# Designing an antibody against ribosomal protein uL22c

Our target was large ribosomal subunit protein uL22c from Cryptomeria japonica: MNRASTRKIRAVAKHVRMSSNKARRVAHQLRGCTYMEALSILNWMPHRACYPILKVLRSAAANAYHNMGIDKGFLFVLMAEVNEGPIFKRFRPRARGRGYPIQKPTCHISITLEDVTDSNSIMVKK

We began with this Fv, its heavy chain (HC) and light chain (LC) each numbered sequentially: VH: QVQLVQSGAEVKKPGASVKVSCKAFGYSFTSRSIHWVRQAPGQGLEWVGWILFKKGFTNYAQKFQGRVTMTRDTSISTAYMELSRLRSDDTAVYYCARRRGGPLALKIWGQGTMVTVSS VL: DIQMTQSPSSVSASVGDRVTIACRASESISKLLNWYQQRPGKAPQLLIYAASKLASGVPSRFSGSGSGTDFTLTINSLQPEDFATYYCQQSESLPLTFGGGTKLEIK

Co-folded model of the target and the binder:
């Protein structure tokens, strides 16, 4: 009964305090990589965004192992997406009326891993 | 089918550098890693490092850190490995290999490039 | 680094024999173990990936088993073309590491 032939595991970090553009540039690099390759990229890159993205990646892999018994070596990064989150509404005593760039305080980081246990080669969209 | 064709044999003196090329042929254009593995005469296989061909990220075995540089030119589908400050114990056949899709394994191998380091 | 130990270092056998080659990892690598065949003067060729899965075009007389730290490659009914050196390799972590090899010789 393997209709889809591949299982997918998703993890999301919501309300990460970071610009979506900064996080997206790092997340984009993971697409199409194995879990090991993705870890290597995140350790290589000197960007602050790497840490929250690494946490999401590890969380997805942990879910795959604990919930489905899928070893991390059989996981492929199918999607790595970043969406803008809500504006942080917390009041702070600051100089008002200055027109400062208001922080875009949050983004949502989503990583979808694909189980490739039975694949002889990855079917890549052409 | 994808094929990897490497540059020809090299003879070098200690202290010199060598740059080995590995050109990919075939229809499939992927972002898969290219690995470099060497084999000294009569010895086993030793991983040197890898490059993510399309993205350019690299990872080197600690033994080679500081002496090896891996690069690529995506316009001609060619990966390069440069090893500097050569010593006699760097004498080996150097292979490039591309990982398969799915679980990591080195499926497609170049024919190897003999690098001889001698006085 | 994960160390890979193969045994035996060499085996003498005849055509038609069954041969088993062992590979042991210094720590658990789950099923992330590959086997390669290398004929003299040639590049290695992938035989088995993920401990037990045959690579494309590999004859069914080759099989692999194991998980964790202990793995085996079995060749049923040896053929003349099977006399070569065999290497295991872990892909659990970088650096990738290979076993020392097992040379299979004709008796």

Every structure and binding effect here was computed rather than measured.

## HC CDR2 and the target's Phe74 loop

We first changed HC serine 31 to threonine, HC leucine 52 to lysine and LC tyrosine 49 to leucine. This was a poorer predicted binder, so the starting design remained our reference, the best so far. HC Leu52 had rested against target Glu37 and Ile41; in a shifted pose, lysine met Cys33 and Ile41. HC position 31 only grazed the target and LC position 49 had no lasting contact, before or after.

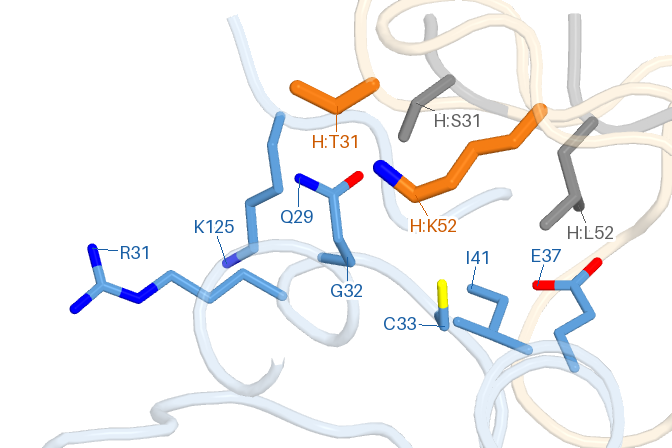
HC leucine 52 to lysine and serine 31 to threonine, old side chains gray and new orange, with target residues including Cys33, Glu37 and Ile41 in blue. Here and below, any dashes link polar atoms that lie close in one sampled model; a bond that most other predictions lack is treated as absent in the text.

Step 2, LC lysine 31 to arginine, was expected to help slightly and became the reference. Lysine had only brushed target Phe74, whereas arginine packed against it, perhaps because its flat guanidinium group suits an aromatic ring.

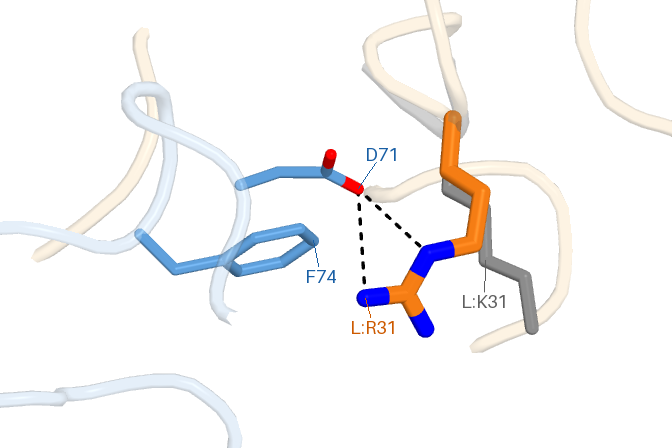
LC lysine 31 to arginine, with target Asp71 and Phe74.

Step 3 combined HC arginine 100 to lysine, LC leucine 32 to alanine and LC leucine 94 to phenylalanine. It was expected to hurt and was dropped. HC position 100 traded a hydrogen bond to the target's Ser119 backbone for packing on Asn120 and Ser121, and LC Phe94 reached beyond target Met36 to Glu37 and Ser40. But the short LC Ala32 lost target Gly73 and Phe74, a plausible cost.

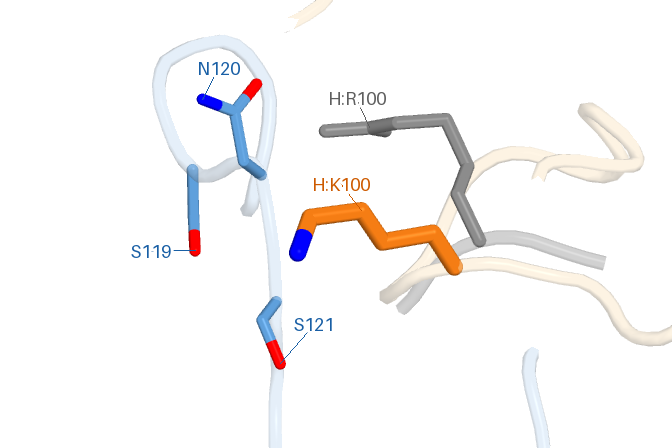
HC arginine 100 to lysine, with target Ser119, Asn120 and Ser121.

In step 4, HC lysine 54 to glutamine left predicted binding about the same, and the reference stood. Lysine had merely skimmed target Lys126 and glutamine found no regular partner, so little seemed at stake.

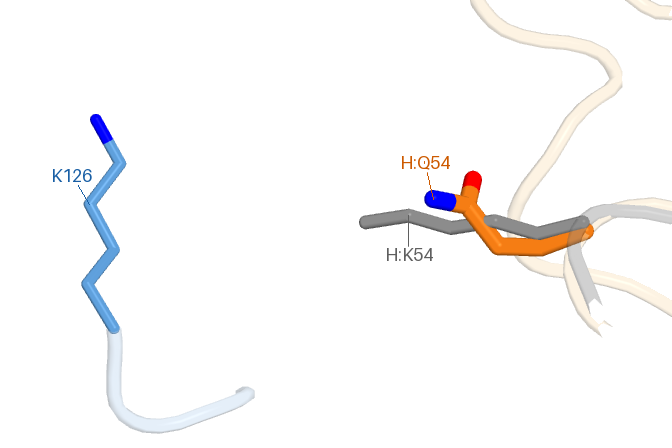
HC lysine 54 to glutamine, with target Lys126.

Next door, step 5 took HC lysine 55 to serine, giving a slightly poorer predicted binder that we set aside. Lysine had lain against target Gln29 and hydrogen-bonded to its backbone. Serine, probably too short to do the same, hardly reached Gln29, and the pose shifted.

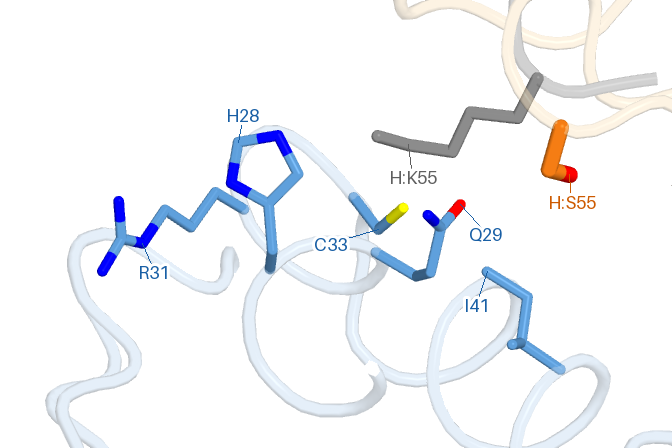
HC lysine 55 to serine, with target His28, Gln29 and Arg31.

## The CDR3 loops and their surroundings

Step 6 changed HC arginine 32, HC glycine 101 and LC glutamate 92 to tyrosine. This was a slightly better predicted binder and our new reference. Where glycine had only grazed target Ser121, HC Tyr101 spread across target Phe76, Ser119, Asn120 and Ser121. LC Tyr92 replaced a salt bridge to target Lys72 with packing, while HC Tyr32 made no lasting contact. The added surface at HC position 101 may have mattered, but it was never tested alone.

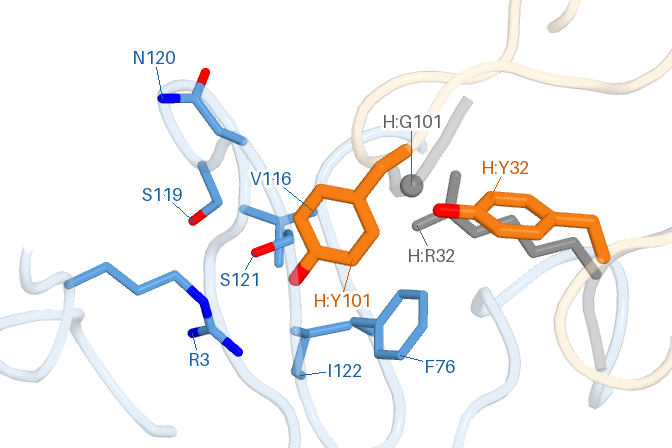
HC glycine 101 and arginine 32 to tyrosine, with target Phe76 and Ser119 through Ile122.

Step 7, HC lysine 54 to leucine, was expected to hurt, so lysine stayed. It had lightly touched target His28 and Gln29; leucine held on to nothing, and elsewhere HC Arg99 stopped packing against target Glu37. Since glutamine had been tolerated, this position may prefer a polar side chain.

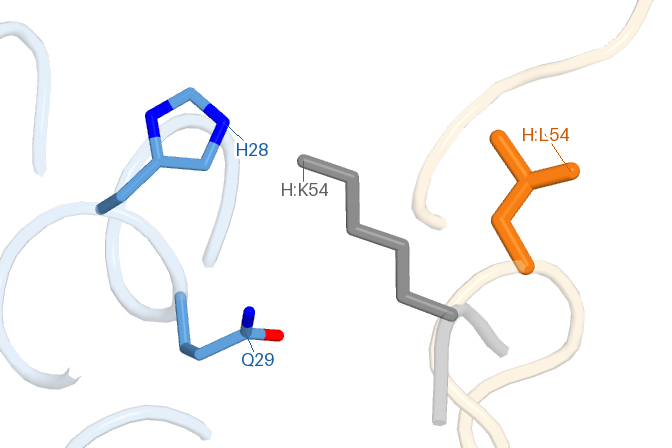
HC lysine 54 to leucine, with target His28 and Gln29.

Step 8 brought HC tryptophan 50 to arginine, HC glycine 102 to tyrosine and LC tyrosine 92 to glutamine. It was a far poorer predicted binder and was discarded. HC Trp50 had packed against target Glu37 and Ser40, and LC Tyr92 against target Lys72. The variant could not be placed reliably, so we had no new contacts to explain the loss.

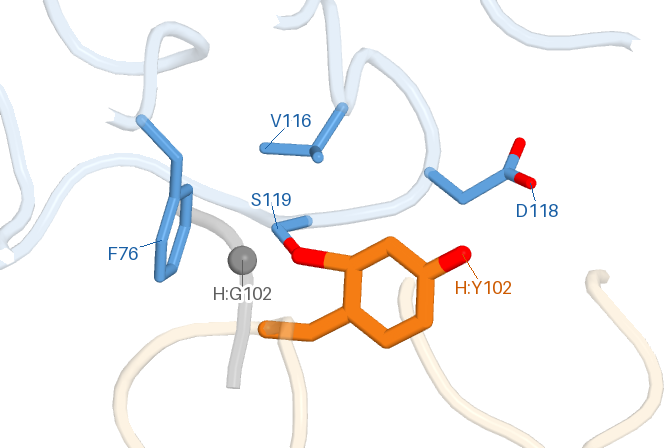
HC glycine 102 to tyrosine, with target Phe76, Val116, Asp118 and Ser119.

Step 9 made three substitutions: HC arginine 100 to lysine, HC leucine 106 to phenylalanine and LC serine 93 to aspartate. Together they were expected to help, and the result became the reference. HC Arg100 by then had no stable contact, but lysine packed against target Asn120 and Ser121, its backbone hydrogen-bonding to that of Ile122. LC Asp93 formed a salt bridge with target Lys72, where serine had only brushed Met36. HC Phe106, like leucine, made no steady contact. As the pose shifted, HC Ser31 and Tyr32 engaged the target's tail at Ile122 through Val124. Remember that this lysine also appeared in step 3, so we could not credit it alone.

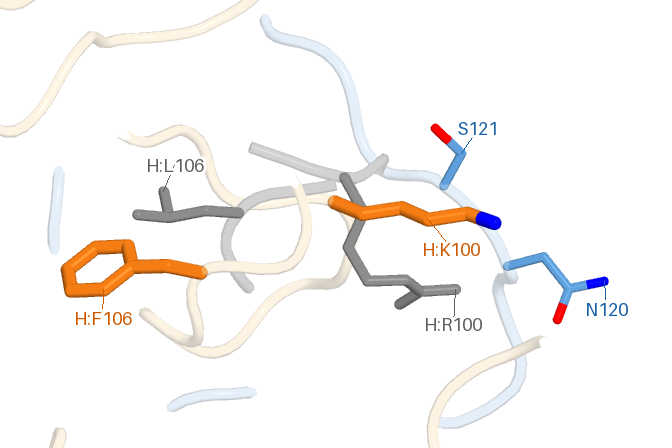
HC arginine 100 to lysine and leucine 106 to phenylalanine, with target Asn120 and Ser121.

## The target's tail and the helix around Glu37

Step 10, HC proline 103 to leucine, was expected to make little difference and was not kept. Proline had covered target Gly73 and Phe74; leucine covered Phe74 and Val116. The pose moved, and HC Ser31 released the tail while HC Ser33 regained a hydrogen bond to target Glu37, possibly an even trade.

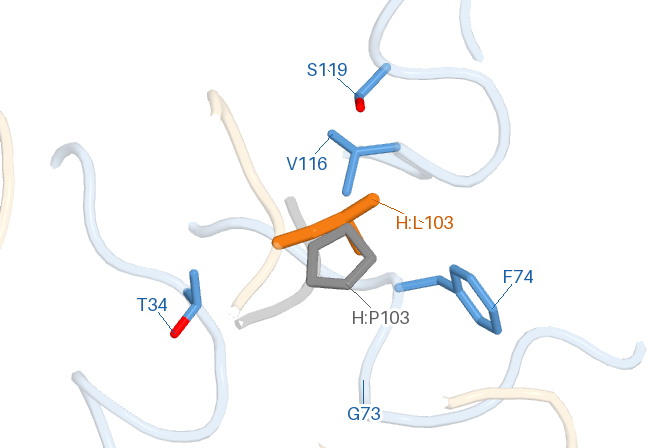
HC proline 103 to leucine, the old binder overlaid on the new pose, with target Gly73, Phe74 and Val116.

In step 11 we changed HC lysine 100 to tyrosine, LC arginine 31 to lysine and LC leucine 32 to valine. That gave a poorer predicted binder, and the reference held. In a shifted pose, HC Tyr100 touched target Asn120 and Ile122 without the backbone bond. LC Arg31 had by then formed a salt bridge to target Asp71, which lysine exchanged for contact with Phe74; LC Val32 likewise left Asp71 for Phe74. Any of these losses might have contributed.

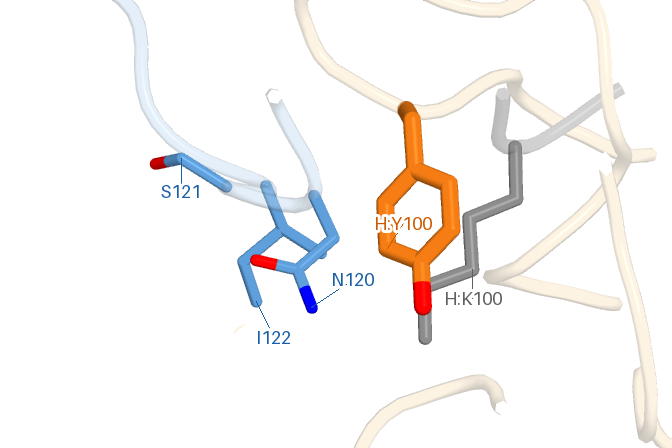
HC lysine 100 to tyrosine, with target Asn120, Ser121 and Ile122.

Step 12, HC leucine 52 to asparagine, produced a comparable predicted binder, so leucine stayed. Its packing against target Glu37 and Ile41 dwindled to a light touch, but HC Lys54 settled against target Cys33 and Ile41, perhaps compensating.

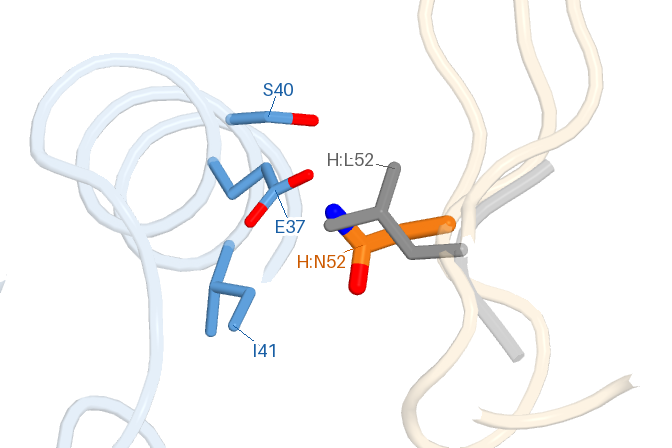
HC leucine 52 to asparagine, with target Glu37, Ser40 and Ile41.

Step 13 joined HC leucine 52 to asparagine with HC lysine 100 to asparagine and HC proline 103 to leucine. This was expected to hurt greatly and was dropped. No trustworthy pose emerged to explain why. Two of these substitutions had been neutral alone, which suggested either a cost of replacing HC Lys100 along the tail or an effect of the combination.

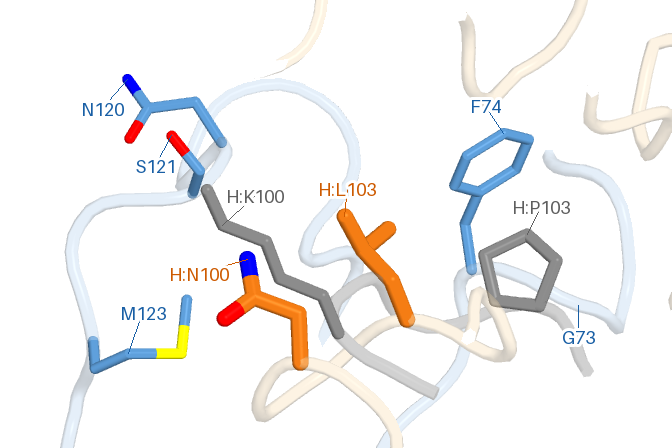
HC lysine 100 to asparagine and proline 103 to leucine, with target Gly73, Phe74, Asn120 and Ser121.

Step 14 changed HC leucine 52 to phenylalanine, HC lysine 55 to serine and LC lysine 53 to arginine. It was a far poorer predicted binder, and we kept the reference. LC position 53 left target Phe74 for Thr117 and a salt bridge with Asp118. HC Phe52 exchanged target Glu37 for Cys33, HC Ser55 scarcely reached target Gln29, and HC Ser31 lost the tail as the pose moved. A new salt bridge, you see, guaranteed nothing.

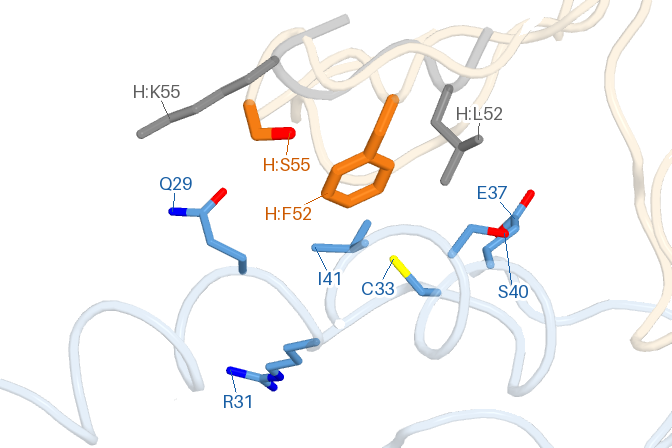
HC leucine 52 to phenylalanine and lysine 55 to serine, with target Gln29, Cys33, Glu37 and Ile41.

Step 15 took HC serine 31 to phenylalanine, HC tyrosine 32 to tryptophan and HC proline 103 to glutamine. It was expected to hurt and went no further. The antibody adopted a different pose: HC Phe31 had no steady partner, HC Trp32 left the tail for target Arg31 and Gly32, and HC Gln103 met target Met123. The larger rings may not have fitted along the tail.

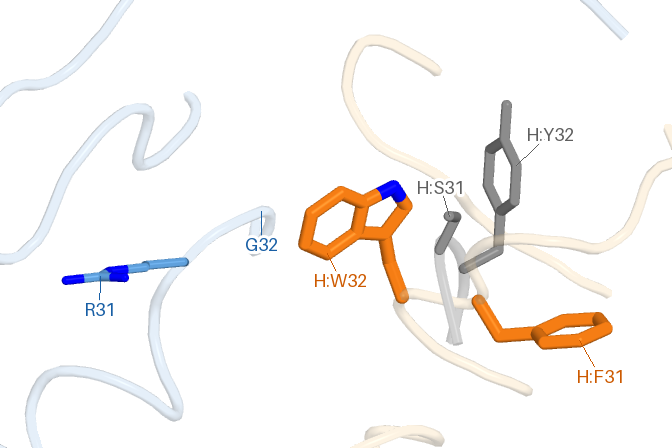
HC tyrosine 32 to tryptophan and serine 31 to phenylalanine, the old binder overlaid on the new pose, with target Arg31 and Gly32.

## Around target Asp71, Lys72 and Met36

Step 16 changed HC proline 103 to asparagine, LC tyrosine 92 to aspartate and LC aspartate 93 to tyrosine. The result, a far poorer predicted binder, was discarded. The salt bridge to target Lys72 moved to LC Asp92, but LC Tyr93 did not take over the packing. HC Asn103 gained a backbone bond to target Gly73 while losing Phe74. Polar contacts apparently did not make up for lost packing, though the causes were not separated.

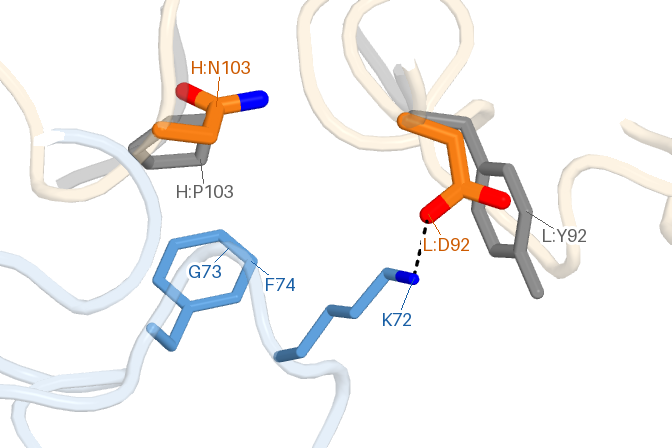
HC proline 103 to asparagine and LC tyrosine 92 to aspartate, with target Lys72, Gly73 and Phe74.

Step 17 combined HC asparagine 59 to histidine, HC lysine 100 to aspartate and HC leucine 104 to asparagine. Predicted binding was about level, and the reference remained. HC Asp100 had just a hydrogen bond to target Ser121, and HC Asn104 nearly let go of target Met36. Possibly offsetting this, HC His59 turned glancing contacts with target Ser40 and Asn43 into packing, and hydrogen-bonded to Ser40.

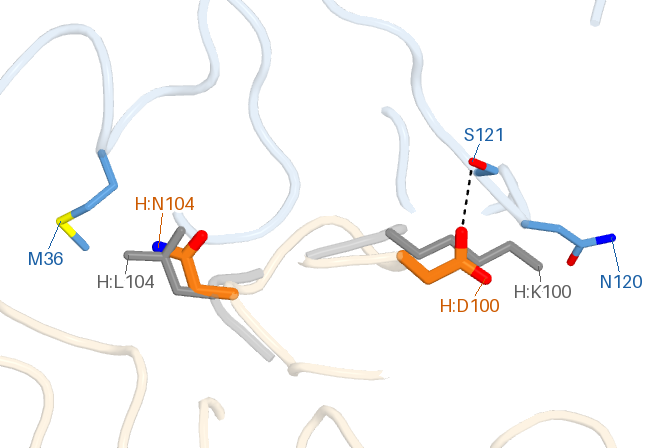
HC lysine 100 to aspartate and leucine 104 to asparagine, with target Met36, Asn120 and Ser121.

Step 18, LC arginine 31 to tyrosine, was expected to hurt and was not adopted. Arginine's packing and salt bridge with target Asp71 gave way to a backbone hydrogen bond, and LC Asp93 lost its bridge to target Lys72. A neutral ring probably matched this charged patch less well.

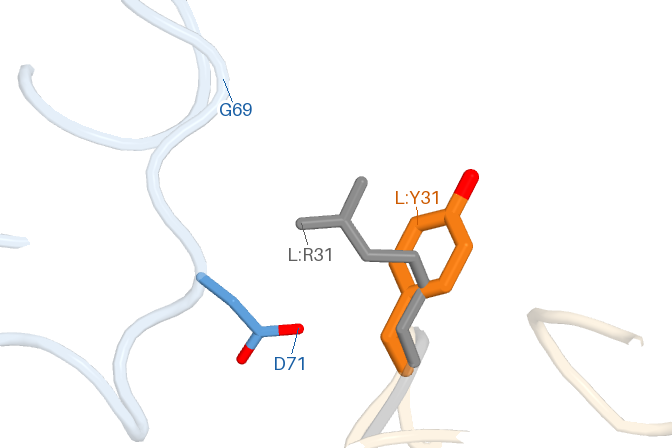
LC arginine 31 to tyrosine, with target Gly69 and Asp71.

## The whole interface

The best design came from step 9 and was a far better predicted binder than the start. It carried HC Tyr32, Lys100, Tyr101 and Phe106, with LC Arg31, Tyr92 and Asp93: VH: QVQLVQSGAEVKKPGASVKVSCKAFGYSFTSYSIHWVRQAPGQGLEWVGWILFKKGFTNYAQKFQGRVTMTRDTSISTAYMELSRLRSDDTAVYYCARRKYGPLAFKIWGQGTMVTVSS VL: DIQMTQSPSSVSASVGDRVTIACRASESISRLLNWYQQRPGKAPQLLIYAASKLASGVPSRFSGSGSGTDFTLTINSLQPEDFATYYCQQSYDLPLTFGGGTKLEIK

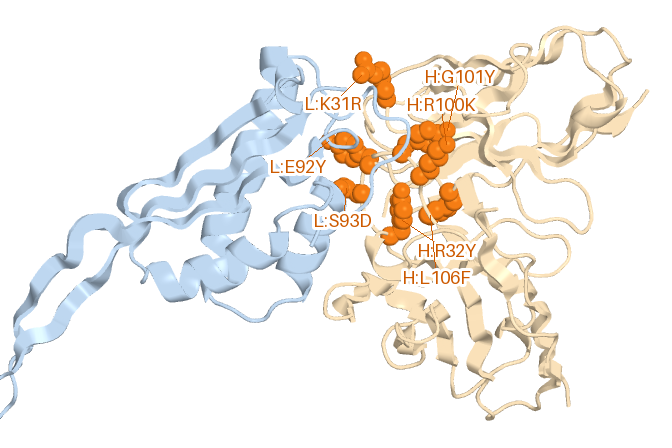
The final complex, target pale blue and binder pale orange, with side chains that differ from the start as orange spheres.

So what did this target want? At its Asp71 to Phe74 loop, the predictions favored complementary charges backed by packing: LC Arg31 against target Asp71, LC Asp93 and Tyr92 against target Lys72, and nonpolar LC Leu32 and HC Pro103 around target Gly73 and Phe74. Of the retained substitutions, only LC Arg31 was tested alone.

On the target's helix, the favored design placed hydrophobic HC Trp50, Leu52, Phe57 and Leu104 along Met36 to Met45, with positive HC Arg99 opposite target Glu37. Along the tail, it used backbone hydrogen bonds from small HC Ser31 and from HC Lys100, flanked by the rings of HC Tyr32 and Tyr101. Positive charge at HC position 100 was not essential in every combination.

The predictions argued against tyrosine at LC position 31, leucine at HC position 54 and, mildly, serine at HC position 55. With less certainty, because these came in groups, they also disfavored shrinking LC Leu32, replacing HC Trp50, enlarging HC positions 31 and 32, and swapping the LC tyrosine and aspartate that held target Lys72.